Designing a minibinder for Kelch-like protein 23

The site on Kelch-like protein 23 poses a problem of mixed chemistry. Its strands present small aliphatic side chains beside a tyrosine and a tryptophan, while the neighbouring loops offer backbone groups, an asparagine and an aspartate. A binder has to cover the nonpolar surface without stranding these polar groups away from water.

Target sequence: MIQGVGNATACVVNDRVYVTGGHYGYRGTCTYEKIQTYRPDINEWSITTICPHPEYGLCSVSLNNKLYLVGGQTTITDCYDPERDEWRQMCAMKERRMECGAAVINGCIYVAGGYSYSKGTYLQSIERYDPEIDCWEIVGNLPSAARSHGCVCVFSV

Starting binder, 67 residues: SQILAFVLYDEKHDRNYLVVVVNKDGVANIRIFAEDGKEAVEETEPFKGKMTQEEAIRLAREILDRQ

Predicted complex (target, then binder):
Amino acid sequence: MIQGVGNATACVVNDRVYVTGGHYGYRGTCTYEKIQTYRPDINEWSITTICPHPEYGLCSVSLNNKLYLVGGQTTITDCYDPERDEWRQMCAMKERRMECGAAVINGCIYVAGGYSYSKGTYLQSIERYDPEIDCWEIVGNLPSAARSHGCVCVFSV
Amino acid sequence: SQILAFVLYDEKHDRNYLVVVVNKDGVANIRIFAEDGKEAVEETEPFKGKMTQEEAIRLAREILDRQ
């Protein structure tokens, strides 16, 4: 890695690994805004782009060959197109979700749980993003047995 | 080829690791990076068929346990 970071998120887009966010510096107090890309075929790291809204507790997923960033103390959803080297801000989520779980199922992004500082509690709700209409909607709740956990990797794919 | 990448928390070392698995031609190549960016473990193991995320996590934990 070009910059060592803790609590980053990673996902694969077009055979490249995108590492987003994380903390560095003395006692981990700095949030890293550059996105580090790893090419496994040549074992090389590079800086590809800059996260437009750096956040603690971001999640990343790959959908339709684009990088989506969701979560943190924000409802912002950002989409990076590596082919165009362009960012777009998509429809906002309904809830701010720090360290939520995220997965892609049947062409939609699902996010579940996470912590909300504004509400002072862990969320139970599940939101779904449909890229065809650029819309988030609440679609359910986590089972009560799981609501005390963070929702990292809620959906196995 | 198949590429899987994820961050894995290891309680023994109180660390997150970045894991990258390349599954190609019946062989899995596993690289593990420490979150401080300084260390990589590289392992190569036979693996037939498409790997699930759960299988990749299991393999990475086995490799970390050997360290």

The binder meets the site with its first three strands and an adjoining loop. All structures and outcomes here are model predictions, and experiments might show something different. Each variant is compared with the parent, the best design up to that point, and every substitution is in the binder.

Variant 1. p.Val20Gly/p.Arg31Met ranks far worse than the starting design. In the parent, Val20 on strand 2 rests against target Val17, Tyr38 and Pro40, while Arg31 on strand 3 hydrogen-bonds to Tyr38 and lies against Asn43. Glycine removes a nonpolar side chain, and methionine cannot donate the hydrogen bond. Either loss could explain why the model finds no reliable binding position.

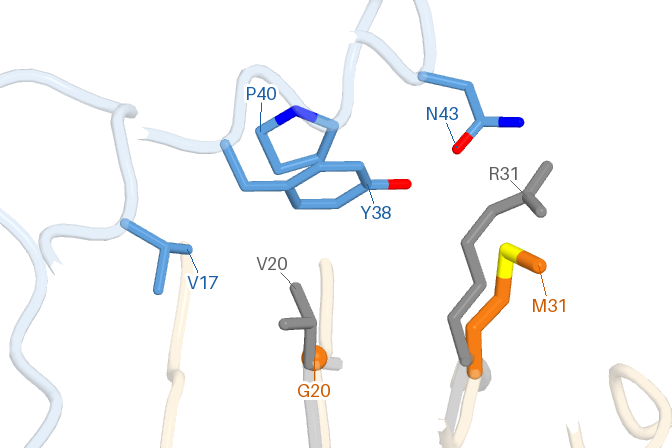
Close-up of p.Val20Gly/p.Arg31Met laid onto the parent's pose near target Val17, Tyr38, Pro40 and Asn43, with old side chains gray, new ones orange and target residues blue. Dashes in these pictures mark polar contacts in a single prediction; only those that persist from model to model count as bonds in the text.

Variant 2. p.Leu18Met/p.Arg31Tyr/p.Phe33Val is much less likely to bind, by the model, and its placement is uncertain. Leu18 on strand 2 normally touches target Val19 and Trp45, and Phe33 on strand 3 touches Tyr38 and Trp45. A more flexible chain at 18 and a small one at 33 probably cover this aromatic patch poorly, and the arginine is also gone.

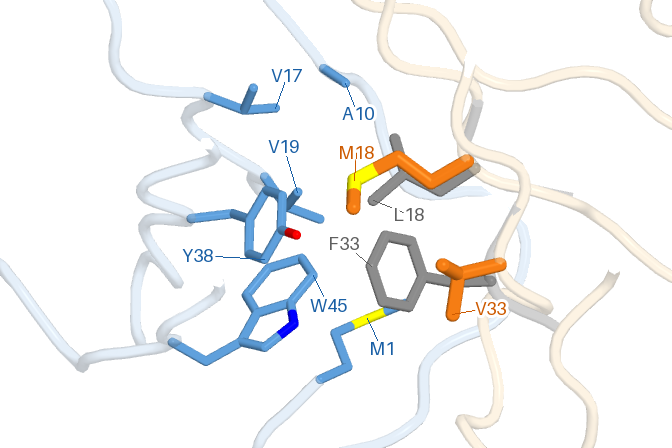
p.Leu18Met/p.Phe33Val laid onto the parent's pose, with target Val19, Tyr38 and Trp45.

Variant 3. With p.Leu18Phe/p.Glu35Val, the design is expected to be a much weaker binder. No dependable complex emerges. Phenylalanine may be too bulky for leucine's place against target Val19 and Trp45. The parent's loop residue Glu35 lies against target Gly6 and forms a backbone hydrogen bond with Val5; valine retains those backbone groups, but its branching could alter the loop.

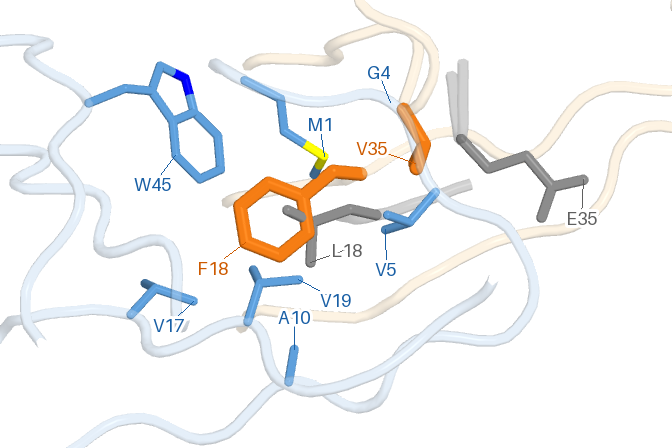
p.Leu18Phe/p.Glu35Val near target Val5, Val19 and Trp45.

Variant 4. p.Leu4Ser/p.Ala5Leu/p.Glu35Asn ranks far below the parent. On strand 1, Leu4 only grazes target Val12, whereas the methyl group of Ala5 sits against Val17. Leucine may overfill that space, though a polar serine in the strand or a shorter side chain at 35 could also contribute. The model cannot settle on a bound arrangement.

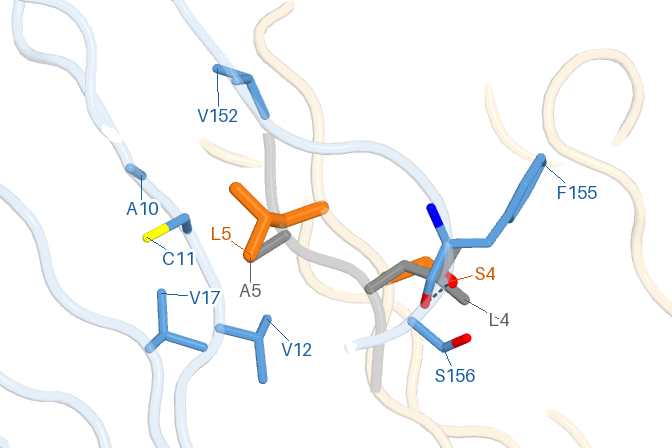
p.Leu4Ser/p.Ala5Leu beside target Ala10, Val12 and Val17.

Variant 5. For p.Leu4Phe/p.Val20Ile/p.Arg31Ser, predicted binding is far weaker, and the docking is unreliable. Serine is probably too short to replace the arginine's hydrogen bond to target Tyr38. Isoleucine adds a carbon where Val20 already meets Val17, Tyr38 and Pro40, and phenylalanine enlarges a peripheral residue. Their separate effects are unknown.

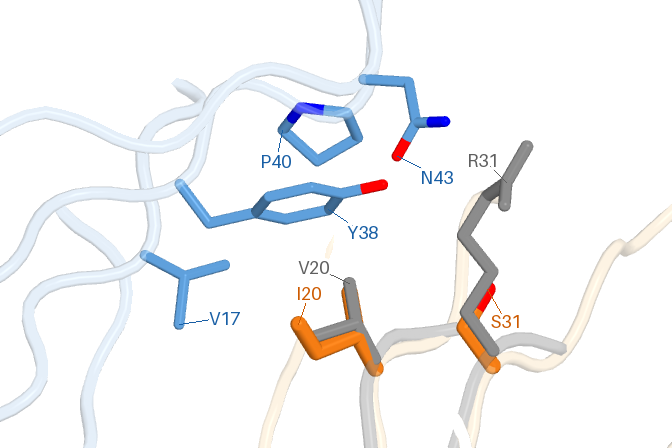
p.Val20Ile/p.Arg31Ser with target Val17, Tyr38, Pro40 and Asn43.

Variant 6. p.Arg15Glu/p.Tyr17Phe ranks better and becomes the parent. Neither strand 2 position contacts the target consistently, before or after. Elsewhere, binder Leu18 gains contact with target Met1, and binder Glu35 now nestles against Val5. Reversing a charge and removing a hydroxyl may help the strand settle, but direct contacts from these residues do not explain the gain.

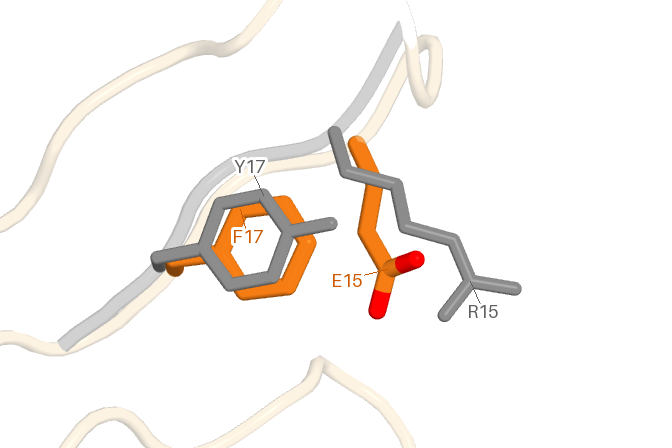
p.Arg15Glu/p.Tyr17Phe, with no target residue close enough to be drawn.

Variant 7. p.Leu4Val/p.Ala5Phe/p.Asp36Val is expected to bind far more weakly than the new parent. Leu4 and the loop residue Asp36 only brush target Val12 and Gly4, respectively. The more obvious suspect is the large ring replacing the Ala5 methyl against target Val17, although the model offers no trustworthy complex in which to check for crowding.

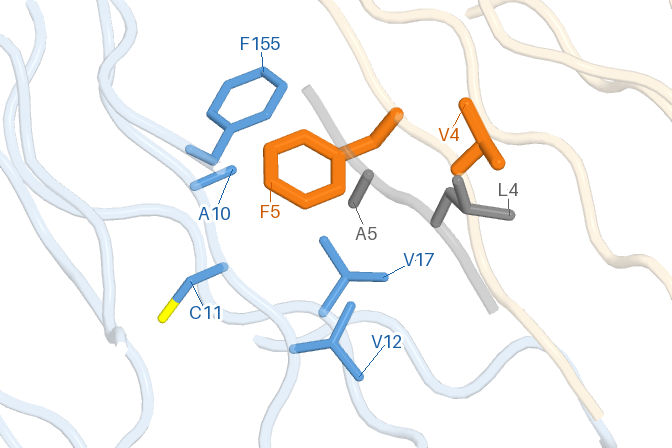
p.Leu4Val/p.Ala5Phe near target Ala10, Val12 and Val17.

Variant 8. The model rates p.Gln2Val/p.Val22Leu/p.Arg31Val much less likely to bind. Gln2 on strand 1 has only a glancing contact with target Ser156, and Val22 on strand 2 leans on Pro40. Leucine changes the shape presented to that proline, while valine at 31 cannot hydrogen-bond to Tyr38 through its side chain. The binder's position is left unresolved.

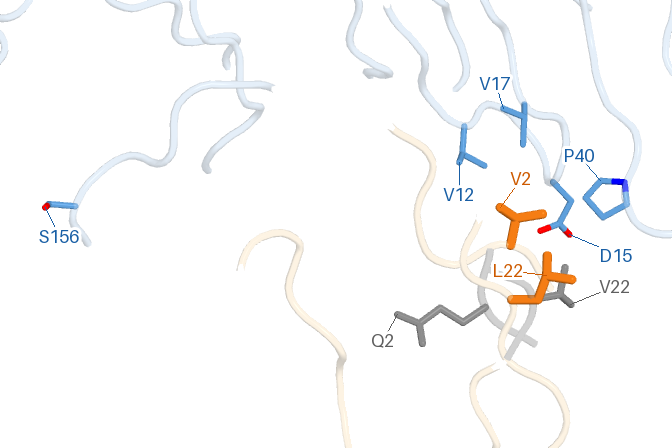
p.Gln2Val/p.Val22Leu with target Val17, Pro40 and Ser156.

Variant 9. p.Ala5Phe/p.Leu18Arg/p.Arg31Leu ranks far worse, with no convincing placement. It puts a ring against target Val17, brings a charge to Leu18's nonpolar contact with Met1, Val19 and Trp45, and removes the donor to Tyr38. Burying a charge without a partner is generally costly, but any of these changes might be enough.

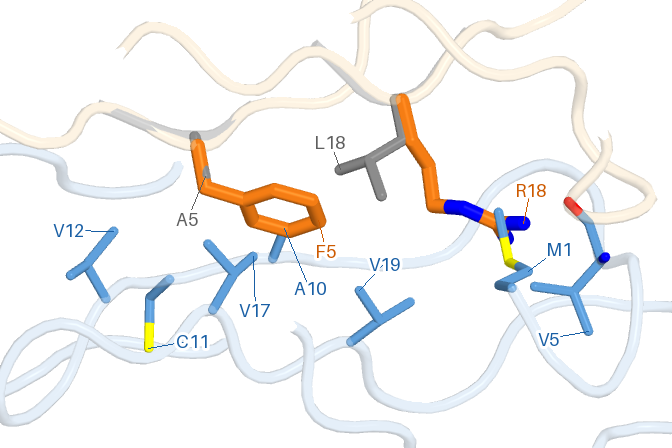
p.Ala5Phe/p.Leu18Arg laid onto the parent's pose, near target Met1, Val17 and Val19.

Variant 10. p.Ile3Tyr/p.Phe33Leu/p.Gly37Tyr is predicted to be a far weaker binder. In the parent, Ile3 on strand 1 fits against target Val12, Asp15 and Pro40, and Gly37 in the loop makes a backbone hydrogen bond with Met1. Tyrosine could crowd the first site and restrict the backbone at the second, while leucine removes the ring facing Tyr38 and Trp45. No clear binding mode remains.

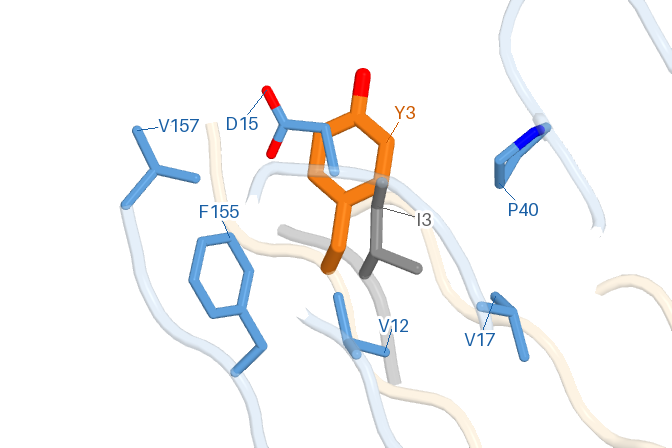
p.Ile3Tyr beside target Val12, Asp15 and Pro40.

Variant 11. p.Ile3Tyr/p.Leu18His also ranks far below the parent, without a credible bound structure. Both substitutions exchange a branched aliphatic side chain for a flat, more polar ring. That plausibly suits neither target Val12 and Pro40 near position 3, nor Met1, Val19 and Trp45 near position 18.

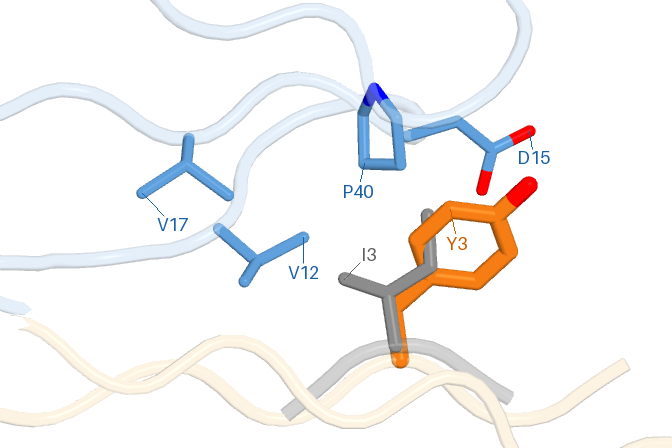
p.Ile3Tyr among target Val12, Asp15, Val17 and Pro40.

Variant 12. p.Asp36Ser/p.Glu42Gln/p.Lys48Glu leaves the ranking essentially unchanged, and the parent is kept. Ser36 skims target Gly4 just as aspartate did. Position 42 on strand 4 and position 48 in a loop have no lasting target contact in either form, which probably explains why their charges can change.

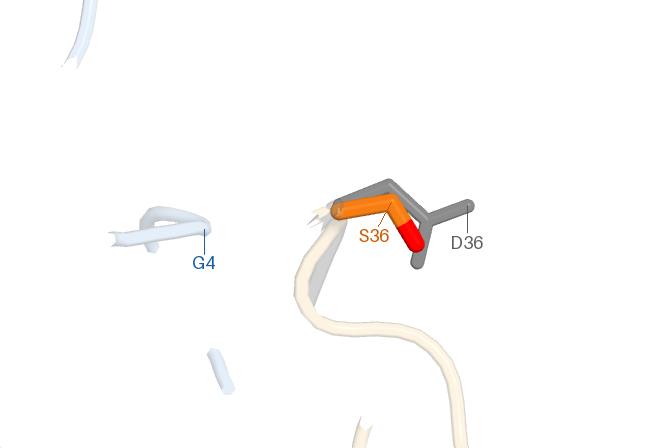
p.Asp36Ser next to target Gly4.

Variant 13. With p.Ala5Gly/p.Phe33Leu, binding is much less likely, by the model, and the complex is poorly defined. Glycine removes the methyl that meets target Val17 and tends to destabilize strands. Leucine offers target Tyr38 and Trp45 less surface than phenylalanine. Shrinking these residues is thus no evident remedy, though the two effects cannot be separated.

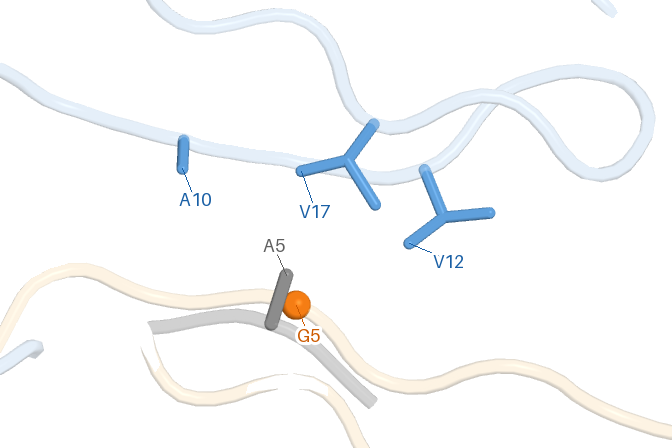
p.Ala5Gly near target Ala10, Val12 and Val17.

Variant 14. p.Ile3Met/p.Phe33Val ranks far worse. Here the new contacts can be read: Met3 keeps target Val12, Asp15 and Pro40, but Val33 loses Tyr38 and Trp45 and touches Met1 instead. Binder Leu18 loses Met1, while binder Val7 gains Thr9. The uncovered aromatic patch is the likeliest cause, although methionine may carry a cost of its own.

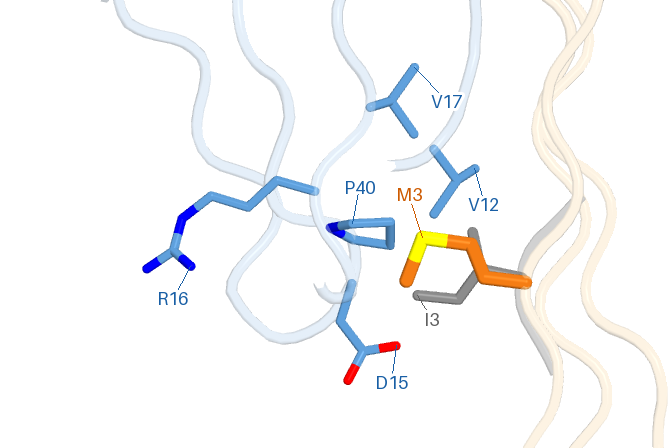
p.Ile3Met with target Val12, Asp15 and Pro40.

Variant 15. p.Ile3Thr/p.Ala34Val is expected to be a weaker binder. Thr3 keeps target Val12 and forms a hydrogen bond to Asp15, but gives up Pro40. Loop position 34 stays at the fringe of target Met1. Binder Val7 gains Thr9, while Leu18 and Glu35 lose their packing against Met1 and Val5, respectively. The new hydrogen bond apparently does not repay the lost nonpolar contact.

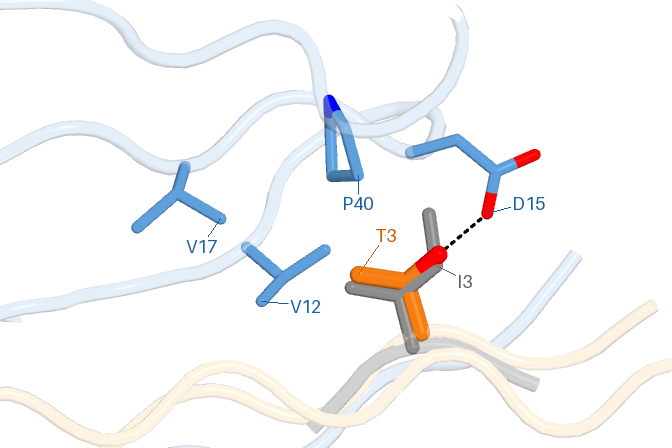
p.Ile3Thr beside target Val12, Asp15 and Pro40.

Variant 16. p.Val7Ile/p.Lys38Glu/p.Ile57Glu is more likely to bind, by the model, and is carried forward. Val7 on strand 1 only brushes target Ala8, Thr9 and Ala10, whereas the longer isoleucine sits firmly against both alanines. Filling that space is a plausible source of the gain. The glutamates at loop position 38 and helix position 57 make no sustained target contact, like the residues they replace, but could help indirectly.

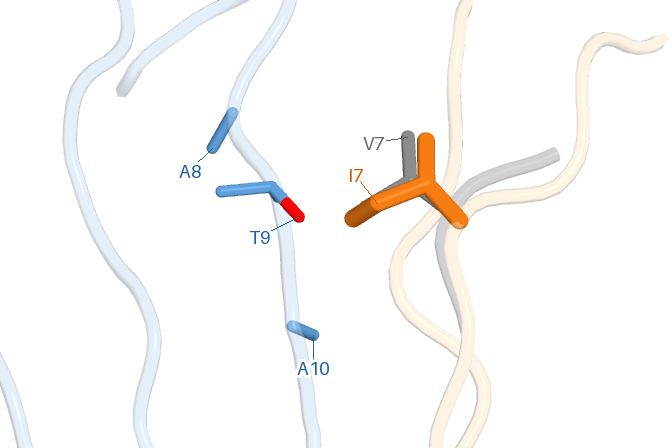
p.Val7Ile facing target Ala8, Thr9 and Ala10.

Variant 17. p.Asn16Lys/p.Phe33Trp/p.Glu35Arg ranks about level with the parent, which stays in place. Lys16 on strand 2 preserves the hydrogen bond to target Asn7, and Trp33 still covers Tyr38 and Trp45. Arg35 retains the Gly6 contact and the Val5 hydrogen bond, which uses the backbone and so can survive a charge reversal. Binder Ile7 loses Ala10 and binder Val20 loses Pro40, suggesting a small shift in fit.

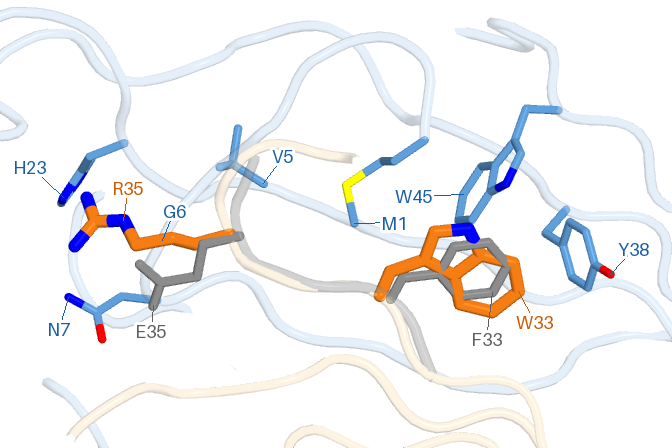
p.Phe33Trp/p.Glu35Arg with target Val5, Gly6, Tyr38 and Trp45.

Variant 18. For p.Leu18Val/p.Arg31Val, the predicted result is a much weaker binder. Val18 still reaches target Met1 and Val19 but falls short of Trp45. Val31 only grazes Tyr38, without the hydrogen bond or the Asn43 contact. Both shorter side chains withdraw from the target's aromatic residues, which probably accounts for the decline.

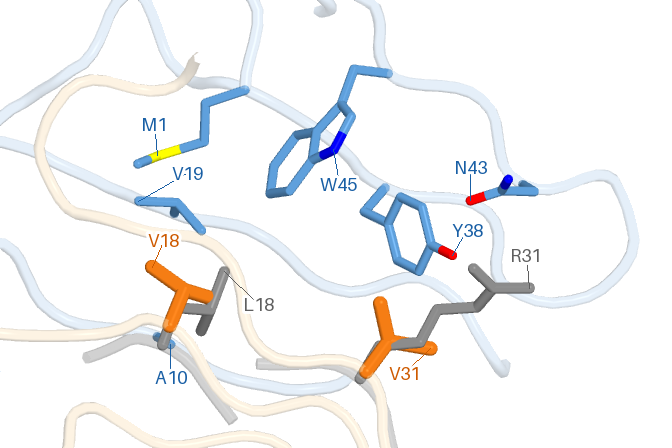
p.Leu18Val/p.Arg31Val near target Val19, Tyr38, Asn43 and Trp45.

The best design overall is variant 16, which carries p.Val7Ile/p.Arg15Glu/p.Tyr17Phe/p.Lys38Glu/p.Ile57Glu relative to the start. It ranks far better than the starting design, and its interface is predicted with confidence.

Final sequence: SQILAFILYDEKHDENFLVVVVNKDGVANIRIFAEDGEEAVEETEPFKGKMTQEEAERLAREILDRQ

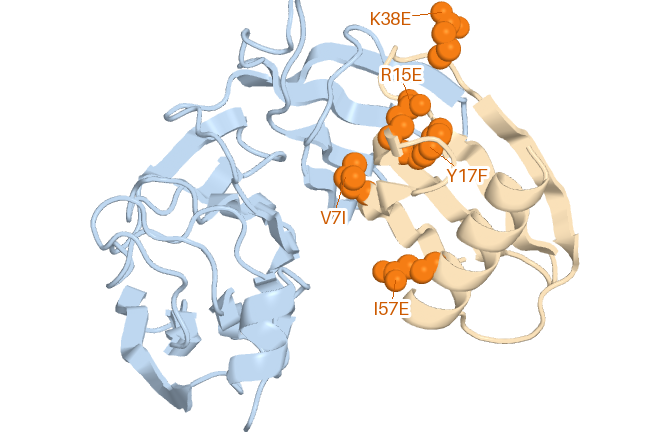
The whole final complex, with the target pale blue, the binder pale orange and side chains that differ from the start as orange spheres.

The predictions favor a closely fitted nonpolar face on the binder's first two strands: Ile3 against target Val12 and Pro40, a small Ala5 against Val17, Ile7 against Ala8 and Ala10, Val20 against Val17, Tyr38 and Pro40, and Val22 against Pro40. Around the target's aromatic patch they favor Leu18, long enough to reach Trp45, a ring such as phenylalanine or tryptophan at 33, and Arg31 as a long hydrogen-bond donor to Tyr38.

The target's N-terminal loop takes hydrogen bonds from binder position 16 and from the backbone at 35 and 37. Asparagine or lysine appears to serve at 16, and glutamate or arginine at 35, while glycine is the safer choice at 37. Several positions away from the target accept charge changes. The predictions argue against rings at 3, 5 or 18, charge at 18, glycine at 5 or 20, smaller residues at 33, and replacing Arg31. Since substitutions always come in combination here, these preferences are inferred from recurring patterns, and none is established for a single residue.